# A minibinder against a cyclic nucleotide-binding protein

The binder covers a largely helical surface of a cyclic nucleotide-binding domain-containing protein from Chloroflexota. Nonpolar side chains and glycines fill the middle of this surface, with charged residues around the edges.

Target sequence: MAVESIKLRDAEIFKELSDDVLEELARSCTTMELLAGETLFEQNTPGDSLYLLETGQVHIVRQHPDGEQVILATEGPYYVIGELSMLVGQPRTGAVVAVSDCTLIALNRAAFDGVCAQRPELAVAVMGHIGQRLYRMNLEVREHAIGNVAARVATLLVLLSGGKNGPVDAHIRVSRIARATATDADVVERLLQDWVKEGYITFEARRMTINQIETLRDIAG

Starting binder, 63 residues: MKKKFSKEEKEQLKFIAEKFRELAERVMKNNPDIDPDKLIENAFQAIGFSPEEVEEIMKELKK

Computed backbone of the complex, before any changes:
């Protein structure tokens, strides 16, 4: 039941805090167990707690728009789960499912806020850490995934069109493109909207027409 | 080096800064002597922006 403050230091988000802040934080944490196969939380749900994985492993799972699920990652001890929902109110970006029996340390928003009221240095440390994570993740995704994604999606569309301007199979959906290119559906959707805006394609009522096949070939490389 | 933030970068930075403000205001509500803007500035410095870049980001947020 009692959470040892030394275990909190193993989490990257807390590792730089003083011992007395960690001790106060640990007194506000609880422990819980998750059996293999159980779901900690579902994608797109609200949440007010973060969890530190103490023992065991979990899958991070995302459901694509066509209903298929993809395991994005398998994470082990000292991984911090769900901090963005607890800290900044984002809906859960994926589901978390136990691969093995797990023990977790839980910290809810009210407990975190209570420690911050007494120890404002907790808020300072956490904001710096979260800022680095949010910025680095967005920058890497934009620079690497859009470039690679654009080439992969263009290659797919050139293949599906037979390398010519004209209609593509009416059953092509964003989720199928995302799965075929190993890319998040949100990223694919934004890319396709940009290409509609530029006039490279038309995409209405689930019908896609290639208007500038040579431009897509150039993007595909 | 002489380039300003692009339109897309400004929108990304505005989104991040709005989340920083929400967090700062929530966690500092019982600490009225701590300026939320200072916490936001510190977070952008922790990302790696120079003081000059942080000043520009903060000006965009006040519009």
């Amino acid at each position: 039941m009692a959470v040892e403050s030394i275990k909190l230091r193993d989490a990257e988000i807390f590792k730089e805090l003083s011992d007395d802040v960690l001790e106060e934080l640990a007194r506000s944490c609880t422990t819980m167990e998750l059996l293999a196969g159980e779901t900690l939380f579902e994608q797109n749900t609200p949440g007010d707690s973060l969890y530190l994985l103490e023992t065991g492993q979990v899958h991070i799972v995302r459901q694509h728009p066509d209903g298929e699920q993809v395991i994005l990652a398998t994470e082990g001890p000292y991984y911090v789960i769900g901090e963005l929902s607890m800290l900044v109110g984002q809906p859960r970006t994926g589901a978390v499912v136990a691969v093995s029996d797990c023990t977790l340390i839980a910290l809810n928003r009210a407990a975190f806020d209570g420690v911050c009221a007494q120890r404002p240095e907790l808020a300072v440390a956490v904001m710096g850490h979260i800022g680095q994570r949010l910025y680095r993740m967005n920058l890497e995704v934009r620079e690497h995934a859009i470039g690679n994604v654009a080439a992969r999606v263009a290659t797919l569309l050139v293949l599906l069109s037979g390398g010519k301007n004209g209609p593509v199979d009416a059953h092509i959906r964003v989720s199928r493109i995302a799965r075929a290119t190993a890319t998040d559906a949100d990223v694919v959707e934004r890319l396709l909207q940009d290409w509609v805006k530029e006039g490279y394609i038309t995409f209405e009522a689930r019908r896609m027409t290639i208007n500038q096949i040579e431009t897509l070939r150039d993007i595909a490389g | 080096m002489k380039k300003k933030f692009s339109k897309e970068e400004k929108e990304q930075l505005k989104f991040i800064a709005e989340k920083f403000r929400e967090l700062a205001e929530r966690v500092m509500k019982n600490n009225p002597d701590i300026d939320p803007d200072k916490l936001i500035e510190n977070a952008f410095q922790a990302i790696g922006f120079s003081p000059e870049e942080v000043e520009e980001i903060m000006k965009e947020l006040k519009k």

All structures and binding outcomes here are computed, and none is measured.

## The two contact helices

The first mutant carries Q12W, K19I and V27Q, all in binder helix 1. Swapped into the starting design, they are predicted to impair binding. Originally Q12 rests on target N138, K19 on target V88, and V27 among target F112, C116 and A123. The mutant cannot be placed reliably. A polar amide in that nonpolar niche is one plausible cost, but the swaps cannot be separated.

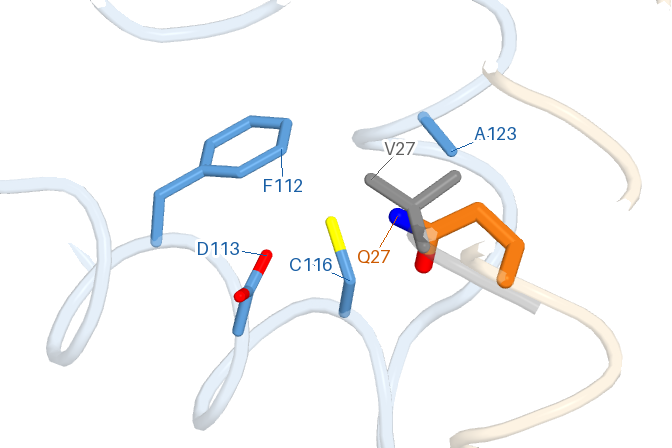
Binder swap V27Q near target F112, C116 and A123, with the old side chain gray, the new one orange and target residues blue. Only one of the repeated predictions is pictured each time, with dashes for its possible hydrogen bonds; the discussion ignores those that don't recur across predictions.

Relative to the start, A43G with F49Y makes a better predicted binder. In helix 2, A43 leans on target M127, which glycine only grazes. Loop residue F49 lies against target Y135, while the tyrosine finds no lasting partner. Binder N30 picks up target A117, but the contacts do not explain the gain. This becomes the working design.

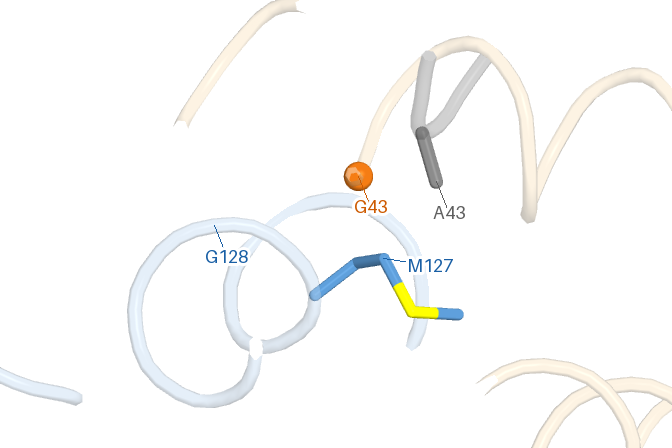
Binder swap A43G beside target M127 and G128.

Mutant K19Q, L23I, N30K gives a large gain in predicted affinity. Q19 keeps the lysine's contacts with target V88 and L134. Where L23 reaches only target M127, I23 also meets target L87 and V88, suggesting that the branched side chain fits this nonpolar patch better. Position 30 moves from target A117 to D113 and G114, bringing a positive charge near an acid. All three swaps are kept and share the credit.

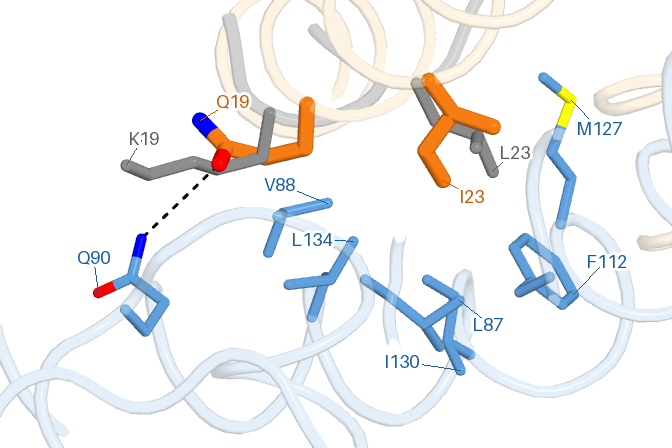
Binder swaps L23I and K19Q among target L87, V88, M127 and L134.

## Helix 1 and the target's D113 edge

Swapped into the working design, F15L and R26V are predicted to impair binding severely. Before the swaps, F15 touches target L134, and R26 forms a salt bridge with target D113 and a hydrogen bond to the target's L87 backbone. Valine can supply neither bond, which may be why no dependable pose emerges, though the lost ring at 15 could also matter.

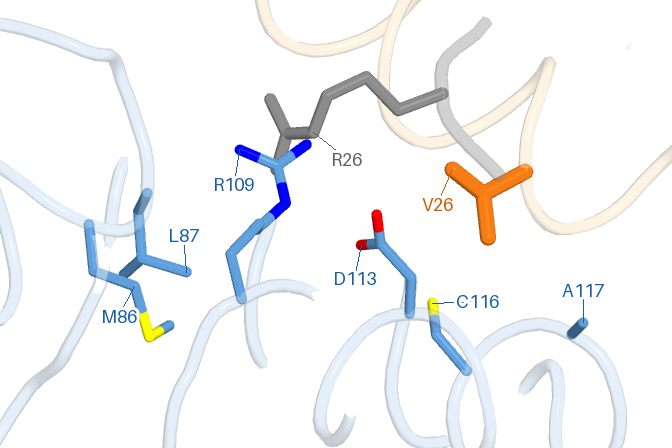
Binder swap R26V near target L87, R109 and D113.

Relative to the working design, F20M, R26E and I40V make a far poorer predicted binder. F20 normally covers target M127 and G131, and I40 just brushes target M127. The model again fails to settle on a complex. Glutamate at 26 might suit the nearby target R109, but it would face target D113 with a like charge and cannot donate the backbone hydrogen bond. Losing the F20 ring is another possible cause.

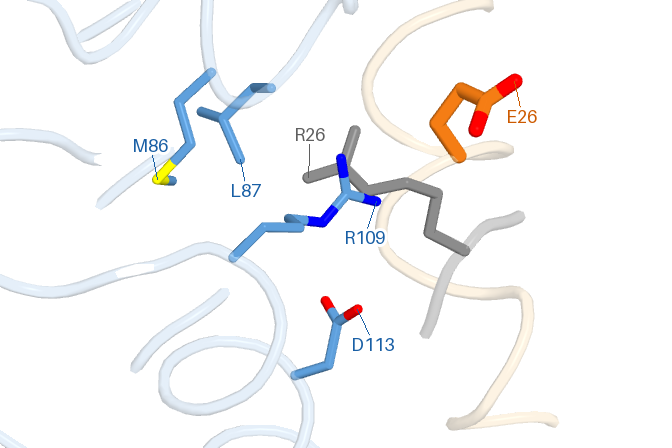
Binder swap R26E near target L87, R109 and D113.

## Around target G131 and Y135

Mutant K4L, F15Y, I47M brings a predicted affinity gain. Position 4 has no regular partner before or after. Y15 trades the phenylalanine's contact with target L134 for a hydrogen bond to target Q90. I47 touches target G131, whereas M47 stretches across target G128, G131 and Q132. Glycines leave the helix backbone exposed, and a long, flexible side chain probably covers it well. The working design takes all three swaps.

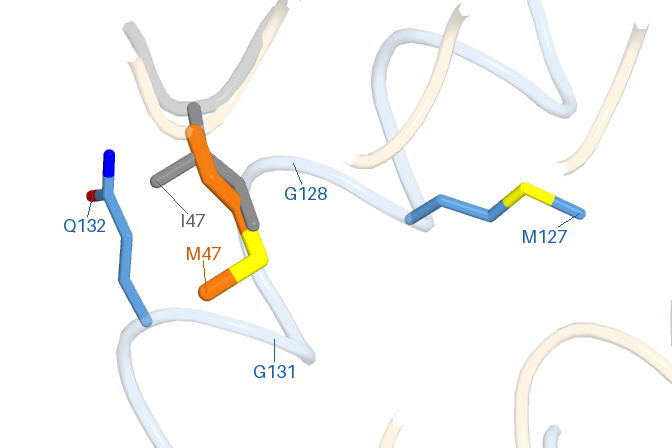
Binder swap I47M over target G128, G131 and Q132.

Introducing E8I, Q12N and I40L weakens predicted binding. I8 still touches target R142 but cannot keep the glutamate's salt bridge. Q12 contacts target Y135 and N138 and hydrogen-bonds to the Y135 backbone, while the shorter N12 retains only the Y135 contact. L40 gives up a faint touch on target M127. The lost polar bonds may account for the decline.

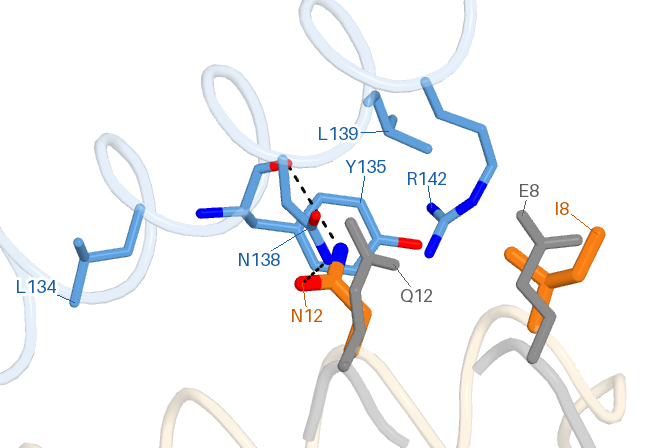
Binder swaps Q12N and E8I near target Y135, N138 and R142.

With E8Y, Q12R, I34G and N42A, the binder is predicted to be poorer than the working design. Y8 leaves target R142, and R12 stays on target Y135 without the backbone bond or the N138 contact. Glycine at 34 abandons target A117 and P120, and binder N31 also loses hold of A117. A42 meets target V124 as the asparagine does. The interface appears to loosen at both ends.

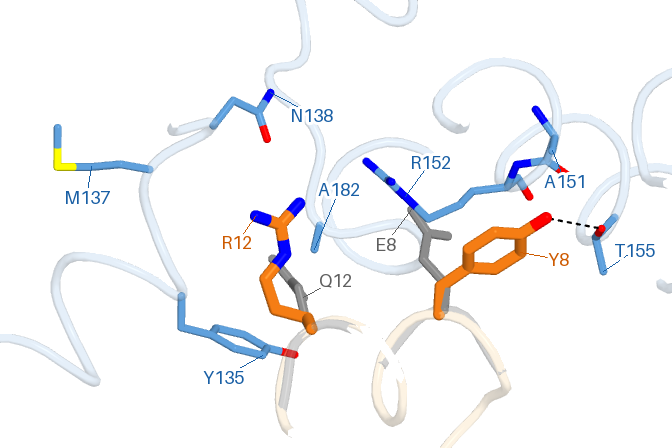
Binder swaps Q12R and E8Y with target Y135 and N138, the old binder laid onto the new pose.

Mutant F20L, P36V shows a large loss of predicted affinity. Leucine at 20 keeps target M127 but exchanges G131 for I130, and position 36 stays clear of the target. The pose shifts, and binder R26 and K30 lose their close fit against target D113. A flat ring may seat the helix on this surface better than leucine does, although removing the proline could also disturb the start of helix 2.

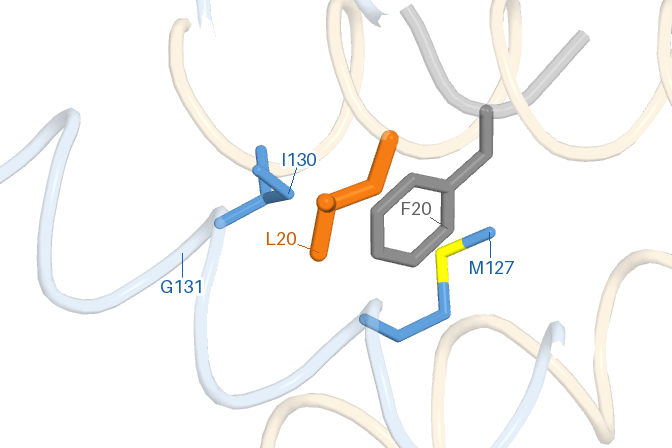
Binder swap F20L beside target M127, I130 and G131.

Swapped into the working design, M1S, Q12V, E22K and S50D boost predicted binding. Position 1 remains free. V12 drops the glutamine's hydrogen bond yet stays against both target Y135 and N138, so that bond looks dispensable. Where E22 only skims target V88, K22 lies against it and hydrogen-bonds to its backbone. Position 50, previously unpaired, gains a salt bridge with target R173. The whole set is carried forward.

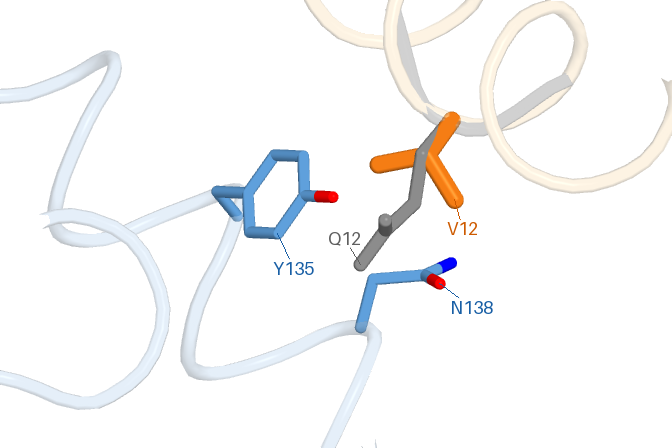
Binder swap Q12V against target Y135 and N138, the old binder laid onto the new pose.

Against this updated working design, K2S, F20R and N42Y yield a much poorer predicted binder. S2 removes a positive charge from beside target R207, and Y42 preserves the contact with target V124. F20 spans target M127, I130 and G131, while R20 bonds to the M127 backbone and leaves G131. Binder K22 also loses target V88. A charge probably suits this nonpolar centre badly, and as with leucine, the G131 contact is gone.

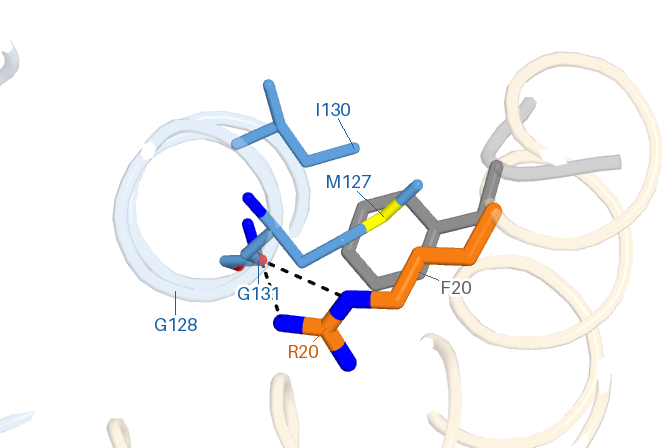
Binder swap F20R near target M127, I130 and G131.

For mutant E8M, L39F, M47A, predicted affinity falls sharply. Position 8 leaves target L159 for glancing contacts with target N138 and R142. F39 presses on target A123, V124 and M127, which leucine only skirts. A47 keeps target G128 and a backbone bond to target Q132, but uncovers G131 and loses the bond to target R179. Too little bulk at 47, too much at 39, or both could be responsible.

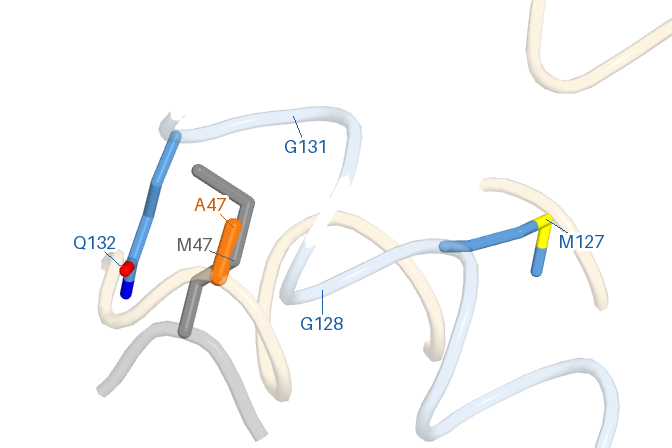
Binder swap M47A over target G128, G131 and Q132.

## The binder's loops and the rim

Placed in the working design, K3N, L4F and E11R leave predicted binding about the same. N3 replaces the lysine's salt bridge to target D169 with hydrogen bonds and loses a backbone bond to target H171. F4 rests on H171, which leucine hardly reaches. R11 turns a salt bridge with target R142 into a meeting of like charges. Either the effects cancel or these contacts count for little, and the swaps are not kept.

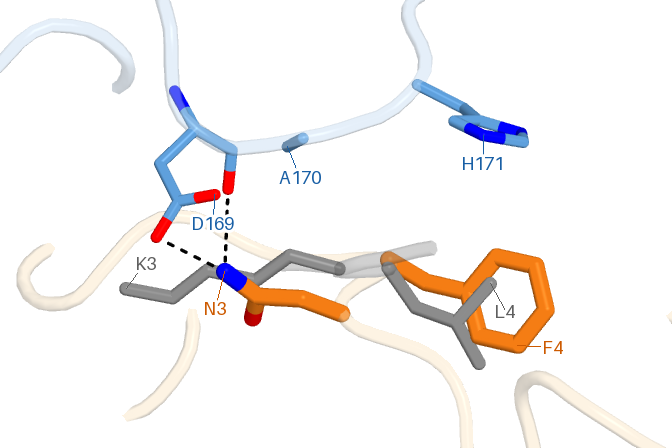
Binder swaps K3N and L4F beside target D169, A170 and H171.

Relative to the working design, F5Y, E11A and L39N make a far weaker predicted binder. Beforehand, F5 lies on target R176, E11 pairs with target R142, and L39 sits lightly by target P120, A123, V124 and M127. The mutant has no trustworthy pose. Since the previous mutant tolerates losing the E11 salt bridge, suspicion falls more on the hydroxyl at 5 or the polar amide at 39.

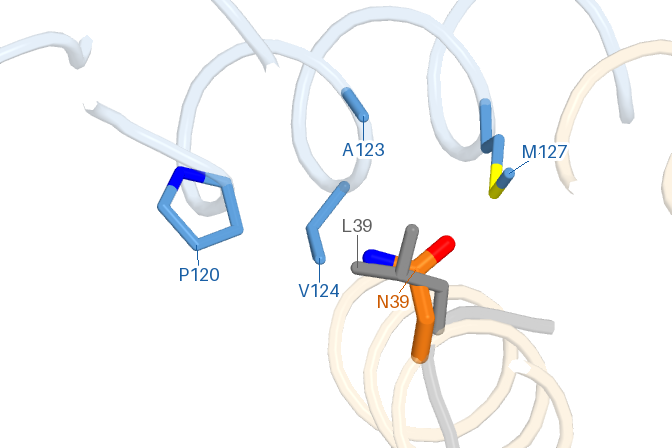
Binder swap L39N near target P120, A123, V124 and M127, the mutant laid onto the earlier design's pose.

Mutant E8D, I34V, Y49W comes out at roughly equal predicted affinity. D8 falls away from target L159, and V34 keeps target P120 but not A117. W49 settles against target Y135 and R176, where tyrosine has only a slight touch on Y135. The larger ring may offset the two shortened side chains. The working design stays unchanged.

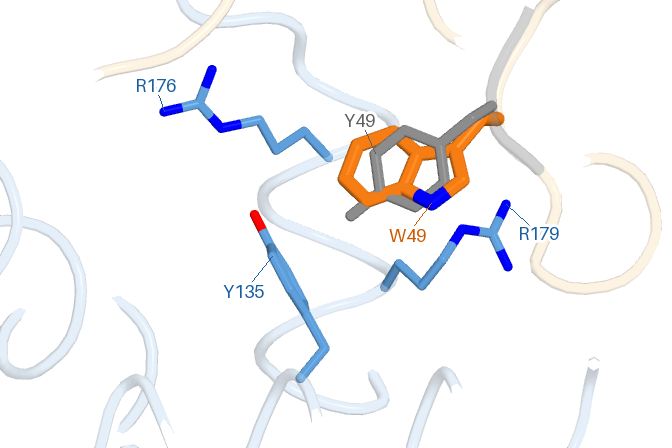
Binder swap Y49W near target Y135, R176 and R179.

Swapping in K2E, E8T, I34S and Y49E impairs predicted binding. E2 converts a like-charge approach to target R207 into a salt bridge, and E49 forms another with target R179. However, T8 leaves target L159, S34 loses target A117 and P120, and binder K30 lets go of target D113 and G114. As with glycine at 34, this end of the interface frays, and the new salt bridges apparently do not compensate.

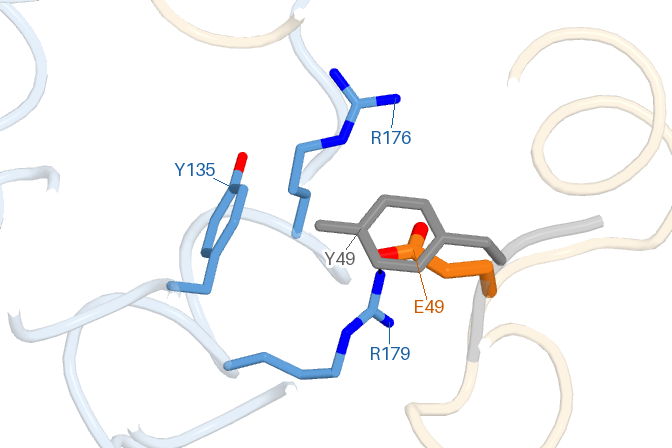
Binder swap Y49E near target Y135, R176 and R179.

Compared with the working design, L4M, I16N and L39M make a much poorer predicted binder. L4 and L39 touch the target only lightly, while I16 nestles against target L134 and Y135. No reliable complex is obtained. Asparagine at 16 would put a polar group against hydrophobic side chains, a likely cost, but every mutant that alters L39 also fares badly.

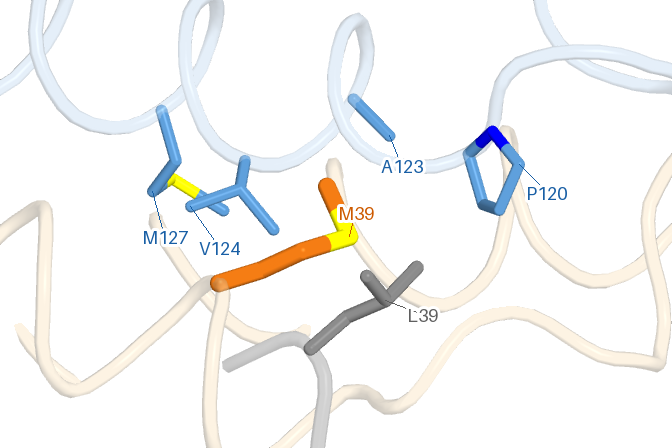
Binder swap L39M near target P120, A123, V124 and M127.

## What the target wants

The best design overall is the working design completed by M1S, Q12V, E22K and S50D. It has a confidently modelled interface and far better predicted binding than the start.

Final binder: SKKLFSKEEKEVLKYIAEQFRKIAERVMKKNPDIDPDKLIENGFQAMGYDPEEVEEIMKELKK

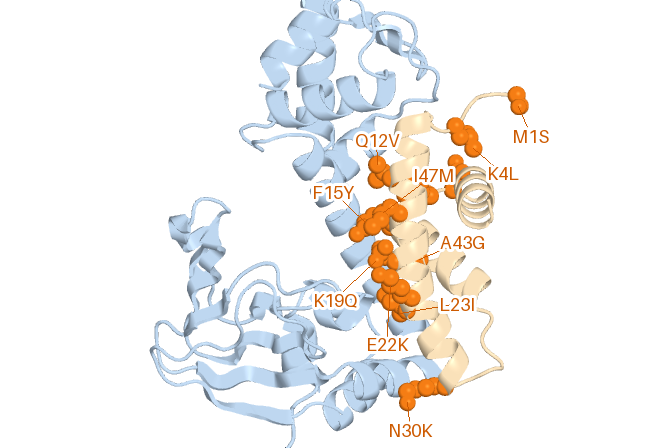
The final complex, with the target pale blue, the binder pale orange and side chains that differ from the start as orange spheres.

Because the swaps come in groups, preferences at single positions are inferences. The predictions favor a nonpolar centre on the binder: phenylalanine at 20 and methionine at 47 over the target's M127 to Q132 stretch, isoleucine at 23 against target L87 and V88, and isoleucine at 16 against target L134 and Y135. Compact valines suit binder positions 12 and 27. Position 34 does best with isoleucine or valine on target P120, and leucine is the safest choice at 39 despite its light contacts.

Around that centre, the predictions favor binder R26 bonded to target D113 and the L87 backbone, with K30 alongside. They also favor binder Y15 reaching target Q90, Q19 and K22 at target V88, and D50 paired with target R173. Binder positions 3, 4, 11 and 49 appear more flexible.

The changes to avoid are replacing binder F20, R26 or L39, making 16 or 27 polar, and cutting 34 or 47 down to a very small side chain. Extra salt bridges at the rim are not enough to raise predicted binding when contacts elsewhere are given up.